# Editing a nanobody against a DUF995 domain-containing protein

The target is a DUF995 domain-containing protein from Paracoccaceae: MRISFLAFLLTAATLAAAEETPVSTETFRAYAEGWTLYFEEDGEPFGAEAFRRDGTVTWKPEGGPCIDGVWGGDETGRICFLYPEAMACWRITRDGDGKIARMEDGSLEIRIVGRDRRPLVCGDEPAI

The starting nanobody, numbered sequentially rather than by an antibody scheme: EVQLVESGGGLVQTGGSLRLSCTASGSISSFNVIGWYRQVPGTQYELVAGISDDGSIYYEDSVKGRFTISRDNAKNTLYLQMNSLKPEDTGMYYCAGVGPGDPRNSWGQGTQVTVSS

A model of the two together, with the target as the first chain:
């Protein structure tokens, strides 16, 4: 006897329905404060961001210099940053074990792939 | 749509003080982050100071201890108190921020600060 069509459809539907859920500002703050977060775009290193408990941040783009800024979020889960030459807002979603950050203007999607307690290295000098 | 209007710029001697104001046409508390940028002619914009809606504050290293950013939600105004001014502080100062009303670019028209030797 073959497995019923309904059982096969129910299994596929339950797996597909759990793709992404929103991350609140409160949840993101608890995740990020005191950590350095690492980002990828399309599986390639994009940069790292150190979040300090006073709400200041340092961004180091892959292959680039550190830049300092400030961030805040609202009750809708909008996460906004000011940097020397940029200001932008993002929304965070959970995607399985990972997190996706999407810029609100639609121009950029990046993945948070990890975090640690290490400070950013802001020089480009080799170890002596 | 929130519009920002800067005022309080002018000509001042080295070591002098100025207070910049930025008034919002809507609620300034609608900005998740808002700050002061400056541009010296022929250069890129730099973020001088920023403040988030929860009160977190950023200063550029060259202005720490001399400049103070503050937000008065009741007066719908962002301030930059600038003390111990140097010729290097000369530039056009802009109020700019992001939030729900204009998520990318609320940007004022600027106010000129000129610090004479």
């Amino acid at each position: 006897m073959r497995i019923s069509f309904l059982a096969f459809l129910l299994t596929a539907a339950t797996l597909a329905a759990a793709e992404e859920t929103p991350v609140s500002t409160e949840t993101f703050r608890a995740y990020a404060e005191g950590w350095t977060l690492y980002f990828e775009e399309d599986g390639e290193p994009f940069g790292a961001e150190a979040f300090r408990r006073d709400g200041t941040v340092t961004w180091k783009p892959e292959g680039g210099p550190c830049i300092d800024g400030v961030w805040g979020g609202d009750e809708t889960g909008r996460i906004c940053f000011l940097y020397p030459e940029a200001m932008a807002c993002w929304r965070i979603t959970r995607d399985g074990d990972g997190k996706i950050a999407r810029m609100e203007d639609g121009s950029l999607e990046i993945r948070i792939v990890g975090r640690d307690r290490r400070p950013l290295v802001c020089g480009d000098e080799p170890a002596i | 749509e929130v519009q920002l209007v800067e005022s309080g710029g002018g000509l001042v001697q080295t070591g002098g003080s100025l207070r910049l104001s930025c008034t919002a046409s809507g609620s300034i508390s609608s900005f998740n982050v808002i700050g002061w940028y400056r541009q010296v002619p022929g250069t890129q914009y730099e973020l001088v100071a920023g403040i988030s809606d929860d009160g977190s504050i950023y200063y550029e290293d060259s202005v720490k201890g001399r400049f103070t950013i503050s937000r008065d939600n009741a007066k719908n105004t962002l301030y930059l108190q600038m003390n111990s001014l140097k010729p290097e502080d000369t530039g056009m100062y802009y109020c700019a921020g992001v939030g729900p009303g204009d998520p990318r670019n609320s940007w004022g028209q600027g106010t000129q600060v000129t610090v004479s030797s």

All structures and binding effects here are computational predictions, with no experimental measurements behind them.

## Arginine in place of Asp54

The binder's Asp54, in CDR2, forms a salt bridge with target Arg29. Does arginine make a stronger binder, a weaker one, or no difference?

A much stronger binder, by prediction, and the new running best. Arg54 packs against Arg29 despite their like charges and forms a salt bridge with target Glu33, while binder Asp53 gains a hydrogen bond to the target's Gly73 backbone. Longer reach and a resettled loop may explain the gain.

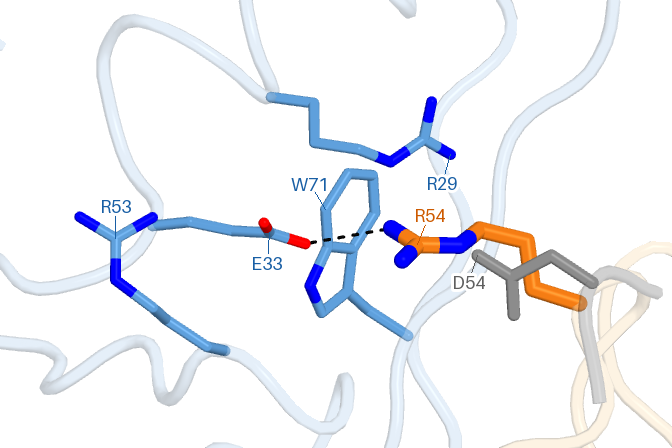
Arginine (orange) in place of Asp54 (gray), with target Arg29 and Glu33 (blue). Dashes in these pictures mark polar contacts in a single prediction; some don't hold up in repeat predictions, and the text doesn't count them.

## Threonine in place of Ser52, serine in place of Ile57

In CDR2, Ser52 grazes target Val70, Trp71 and Gly72, and Ile57 grazes target Thr56 and Val70. Which way do these edits push binding?

Sharply downward, the prediction says. Thr52 packs on target Gly55 and Val70, but binder Asp53 loses its hydrogen bond. The added methyl may crowd the loop, though Ser57 could also be responsible.

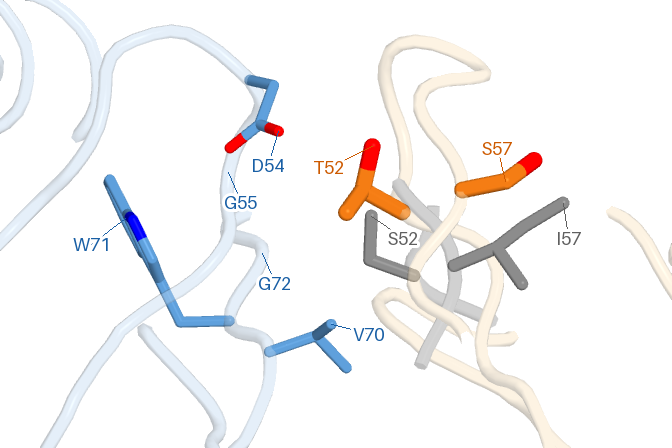
The edits at 52 and 57, with target Gly55, Val70 and Trp71.

## Alanine in place of Ser56, histidine in place of Pro100

The binder's Ser56 hydrogen-bonds to the target's Asp54 backbone and rests on Gly55. Pro100, in CDR3, brushes target Arg78. Does this pair leave binding intact?

Yes, and predicted binding improves, making this the running best. Ala56 gives up the hydrogen bond but adds contact with target Val70, as do binder Val33 and Ser52. His100 remains peripheral. Closer nonpolar packing may help, though neither edit is isolated.

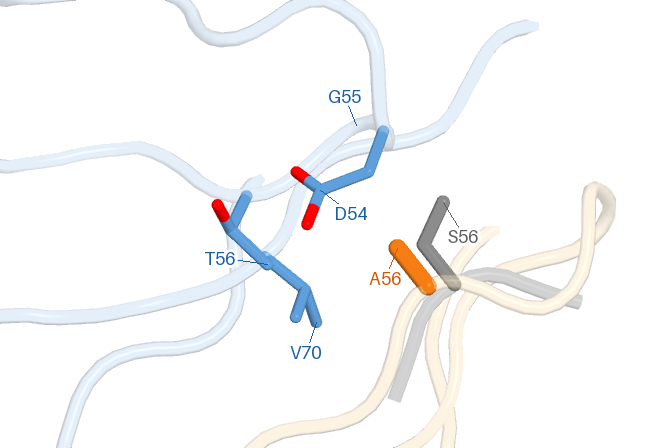
Alanine in place of Ser56, with target Asp54, Gly55 and Val70.

## Aspartate in place of Ser52, glycine in place of Ala96

Ser52 now rests on target Val70, and CDR3's Ala96 on target Met87. Gain, loss or no change?

A large predicted loss, with no reliable placement of the binder. Burying a charge beside Val70 could be costly, as could removing the methyl against Met87.

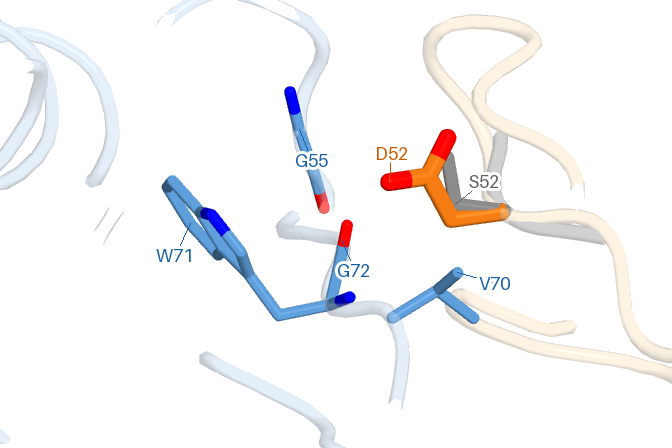
Aspartate in place of Ser52, overlaid on the earlier pose near target Val70 and Trp71.

## Serine in place of His100

His100 only skims target Arg78. What does serine do to complex formation?

It is predicted to be essentially unaffected, and His100 stays. Serine skims Arg78 too. Histidine itself therefore seems unimportant to the earlier gain, which could stem from Ala56 or from removing proline.

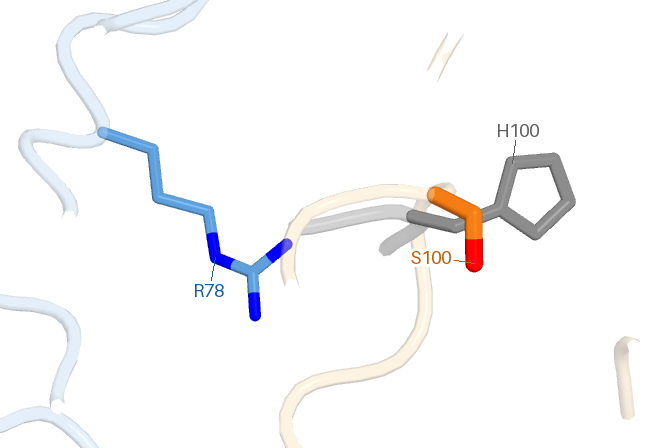
Serine in place of His100, with target Arg78.

## Methionine in place of Gly99

Gly99, in CDR3, hydrogen-bonds through its backbone to target Arg78. Stronger binder, weaker binder or no change?

A weaker binder is predicted. The hydrogen bond survives and binder His100 gains contact with target Asp74, while binder Pro103 leaves target Glu104. These contacts explain little; perhaps the loop needs glycine's flexibility.

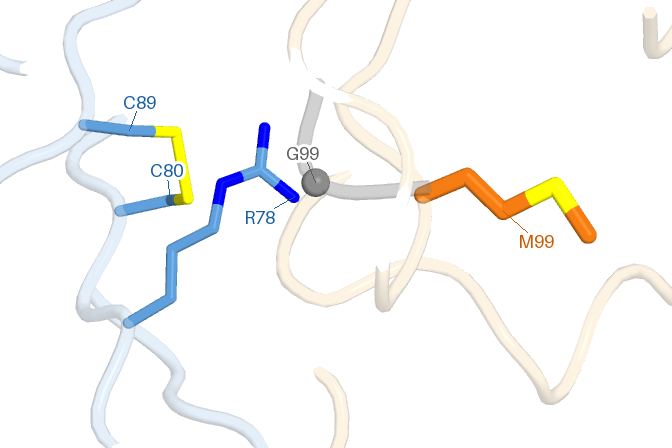
Methionine in place of Gly99, with target Arg78, Cys80 and Cys89.

## Proline in place of Gly97, threonine in place of Gly99

CDR3's Gly97 lightly touches target Met87, and Gly99 has its backbone bond to Arg78. In which direction does binding move?

Far downward, in the model. Pro97 finds no stable contact, Thr99 loses the Arg78 bond, and the framework's Tyr37 loses its hold on target Leu82 and Tyr83. Stiffening CDR3 may shift the whole binder.

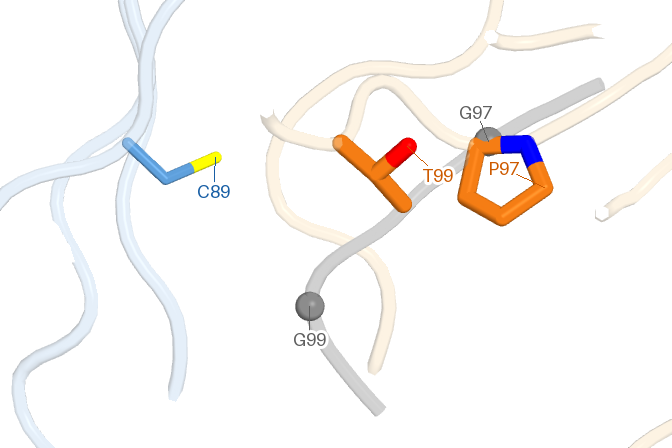
The edits at 97 and 99 near target Cys89, with the old binder overlaid on the new pose.

## Isoleucine in place of Asn32, asparagine in place of Asp53

CDR1's Asn32 lies against target Gly72, Gly73 and Cys80. The binder's Asp53 touches Gly72 and hydrogen-bonds to the Gly73 backbone. Does binding survive these edits?

Yes, and it is predicted to improve, giving a new running best. Ile32 extends its contacts to target Asp74 and Arg78. Asn53 keeps the Gly73 bond, and binder Ser52 gains one to the target's Trp71 backbone, although Gly99 loses its bond. Broader packing and one less negative charge against an acidic target could both contribute.

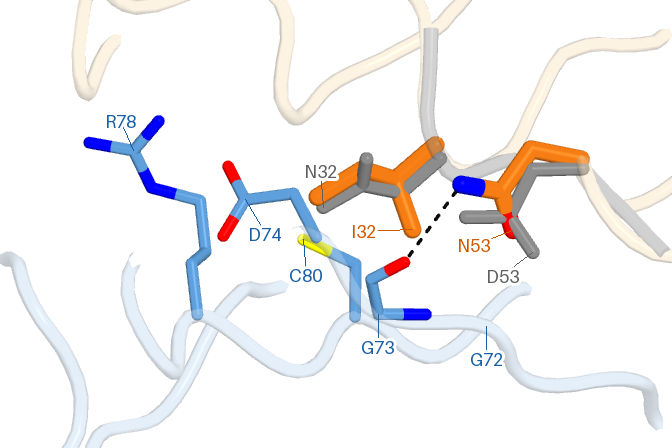
The edits at 32 and 53, with target Gly73, Asp74, Arg78 and Cys80.

## Threonine in place of Ala56

The binder's Ala56 sits on target Gly55 and Val70. Is threonine a gain, a loss or neither?

Neither, by prediction, so alanine stays. Threonine keeps those contacts and hydrogen-bonds to the target's Asp54 backbone, but binder Ser52 loses its Trp71 bond. The changes may cancel.

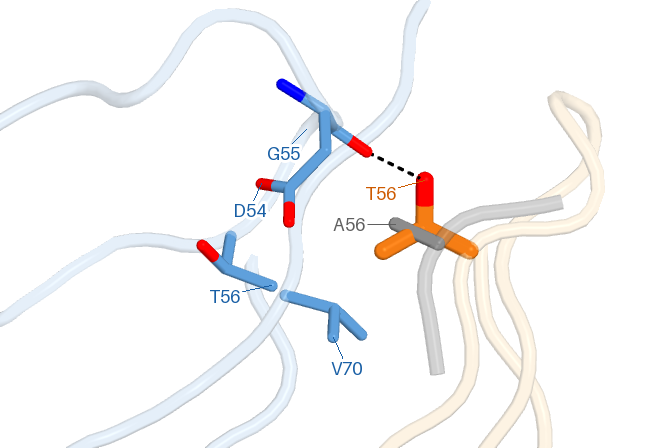
Threonine in place of Ala56, with target Asp54, Gly55 and Val70.

## Tyrosine in place of Ala56, tryptophan in place of Gly101

Ala56 contacts target Gly55 and Val70, while CDR3's Gly101 brushes target Arg78. How does complex formation respond?

It is predicted to be strongly disfavoured. Tyr56 trades Val70 for target Asp54, Ser52 loses its hydrogen bond, and Trp101 still only brushes Arg78. Either ring may be too bulky.

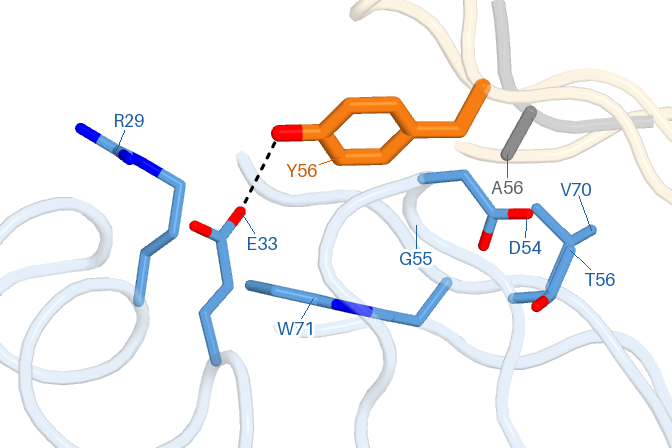
Tyrosine in place of Ala56, with target Asp54, Gly55 and Val70.

## Aspartate in place of Arg54, glutamine in place of Ala56

The binder's Arg54 leans on target Arg29, and Ala56 on Gly55 and Val70. Is this variant stronger, weaker or unchanged?

Predicted binding is weaker. The original Arg29 salt bridge returns, but Gln56 misses Val70 and Ser52 loses its bond. This fits the earlier preference for arginine, though glutamine may share the cost.

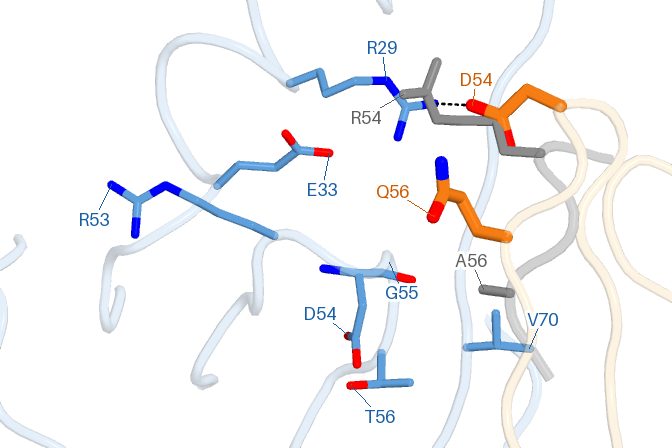
The edits at 54 and 56, with target Arg29, Asp54 and Gly55.

## Leucine in place of Ser52, isoleucine in place of Gly99

Ser52 hydrogen-bonds to the target's Trp71 backbone, and Gly99 grazes target Asp74, Arg78, Cys80 and Cys89. Where does binding go?

Steeply down, by prediction, and the model cannot settle on a pose. Leucine cannot make serine's hydrogen bond, and both edits add bulk where room is probably scarce.

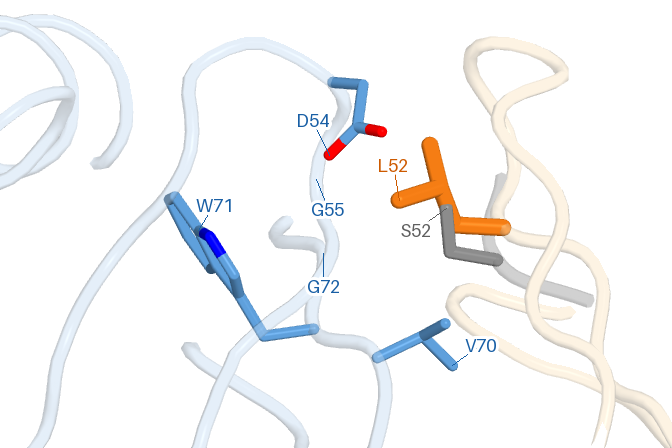
Leucine in place of Ser52, with target Val70, Trp71 and Gly72.

## Lysine in place of Gly50, leucine in place of Gly101

CDR2's Gly50 lightly touches target Leu82, and Gly101 does the same to Arg78. Is binding left intact?

No, it is predicted to be badly impaired, and the binder's placement is uncertain. A long, charged lysine may not fit beside nonpolar Leu82, or CDR3 may need its glycine.

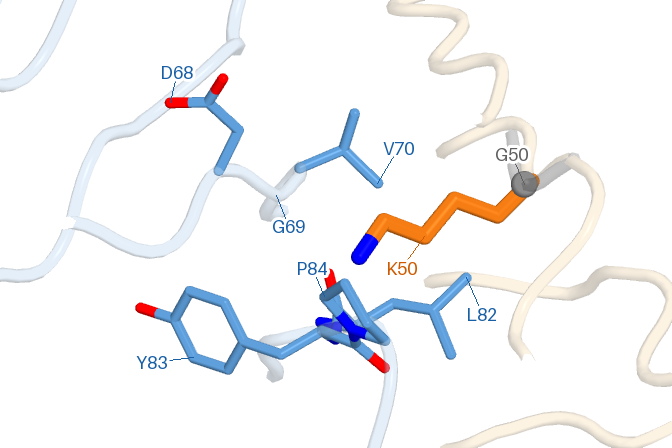
Lysine in place of Gly50, overlaid on the earlier pose near target Val70 and Leu82.

## Valine in place of Ser52, glycine in place of Ala96

Ser52 holds its bond to target Trp71, while Ala96 now just skims target Met87. Gain, loss or no change?

The computed loss is large. Val52 packs on Val70 and Trp71 without the hydrogen bond, and binder Ala56 slips off Val70. Packing seems a poor substitute for serine's hydroxyl, but Gly96 may also hurt.

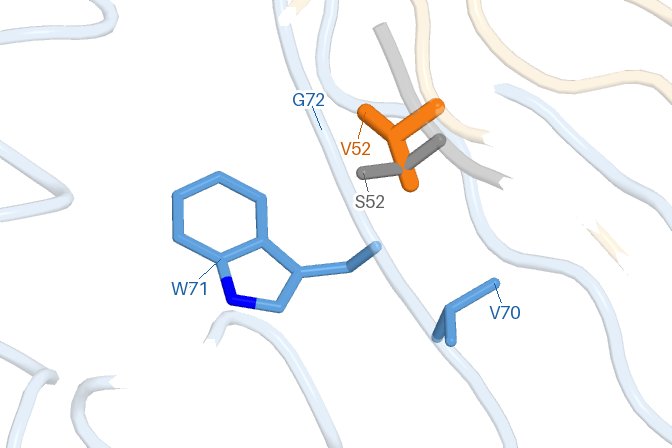
Valine in place of Ser52, with target Val70, Trp71 and Gly72.

## Phenylalanine in place of Ser52, tyrosine in place of Arg54

Ser52 bonds to target Trp71, and Arg54 rests against target Arg29. What happens to complex formation?

It is predicted to be heavily disfavoured. Phe52 packs on Val70 and Trp71, while Tyr54 only grazes Arg29 and Gly55. Binder Val33 loses target Trp71 and Cys80, and Tyr37 loses its Tyr83 bond, suggesting that added bulk pries the surfaces apart.

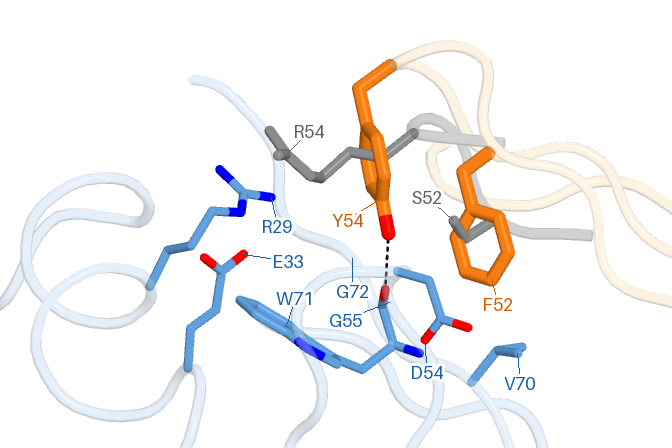
The edits at 52 and 54, with target Arg29, Val70 and Trp71.

## Valine in place of Ile51, threonine in place of Val98

CDR2's Ile51 skims target Val70 and Leu82, and CDR3's Val98 packs on target Cys80, Met87 and Cys89. Stronger, weaker or no change?

No real change is predicted, so the running best stands. Both replacements keep the same contacts, probably because they retain similar branched shapes.

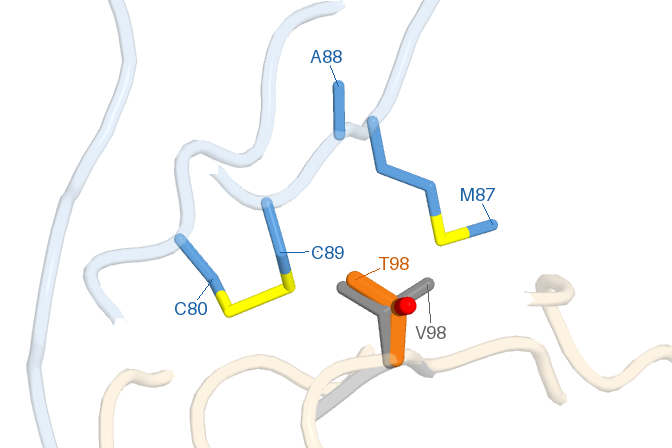
Threonine in place of Val98, with target Cys80, Met87 and Cys89.

## What this target wants from a binder

The overall best carries Ile32, Asn53, Arg54, Ala56 and His100. Its interface is modelled with confidence, and it is predicted to bind far better than the start.

Its sequence: EVQLVESGGGLVQTGGSLRLSCTASGSISSFIVIGWYRQVPGTQYELVAGISNRGAIYYEDSVKGRFTISRDNAKNTLYLQMNSLKPEDTGMYYCAGVGHGDPRNSWGQGTQVTVSS

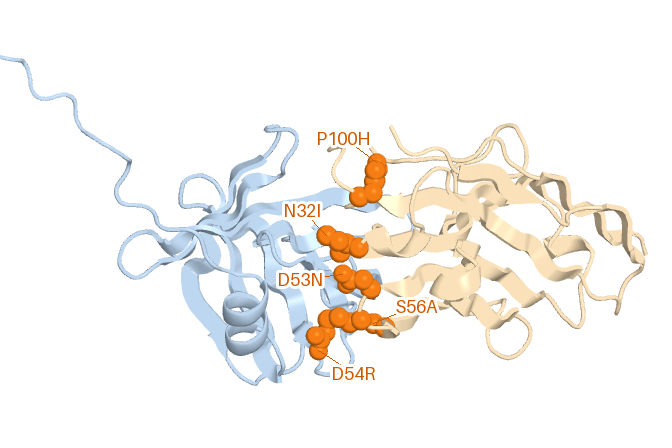
The final complex, with the target pale blue, the binder pale orange and the changed side chains as orange spheres.

The predictions favour nonpolar packing across the target's strands. Binder Ile32 and Val33 together cover target Trp71 through Asp74, Cys80 and Leu82. Val98, for which threonine appears acceptable, meets Cys80, Met87 and Cys89. The framework's Tyr37, Leu47 and Trp107, never edited, contact the stretch from Leu82 to Met87.

In CDR2, the predictions favour small polar side chains that bond to the target's backbone: Ser52 to Trp71 and Asn53 to Gly73. They prefer arginine to aspartate at binder position 54, even beside target Arg29, and a compact alanine or threonine at 56. Position 100 accepts histidine or serine.

Above all, they argue against anything larger than serine at 52 and against replacing the binder's glycines at 50, 97, 99 and 101 or its Ala96. Among these positions only Gly99 is changed on its own, so the other warnings rest on paired edits.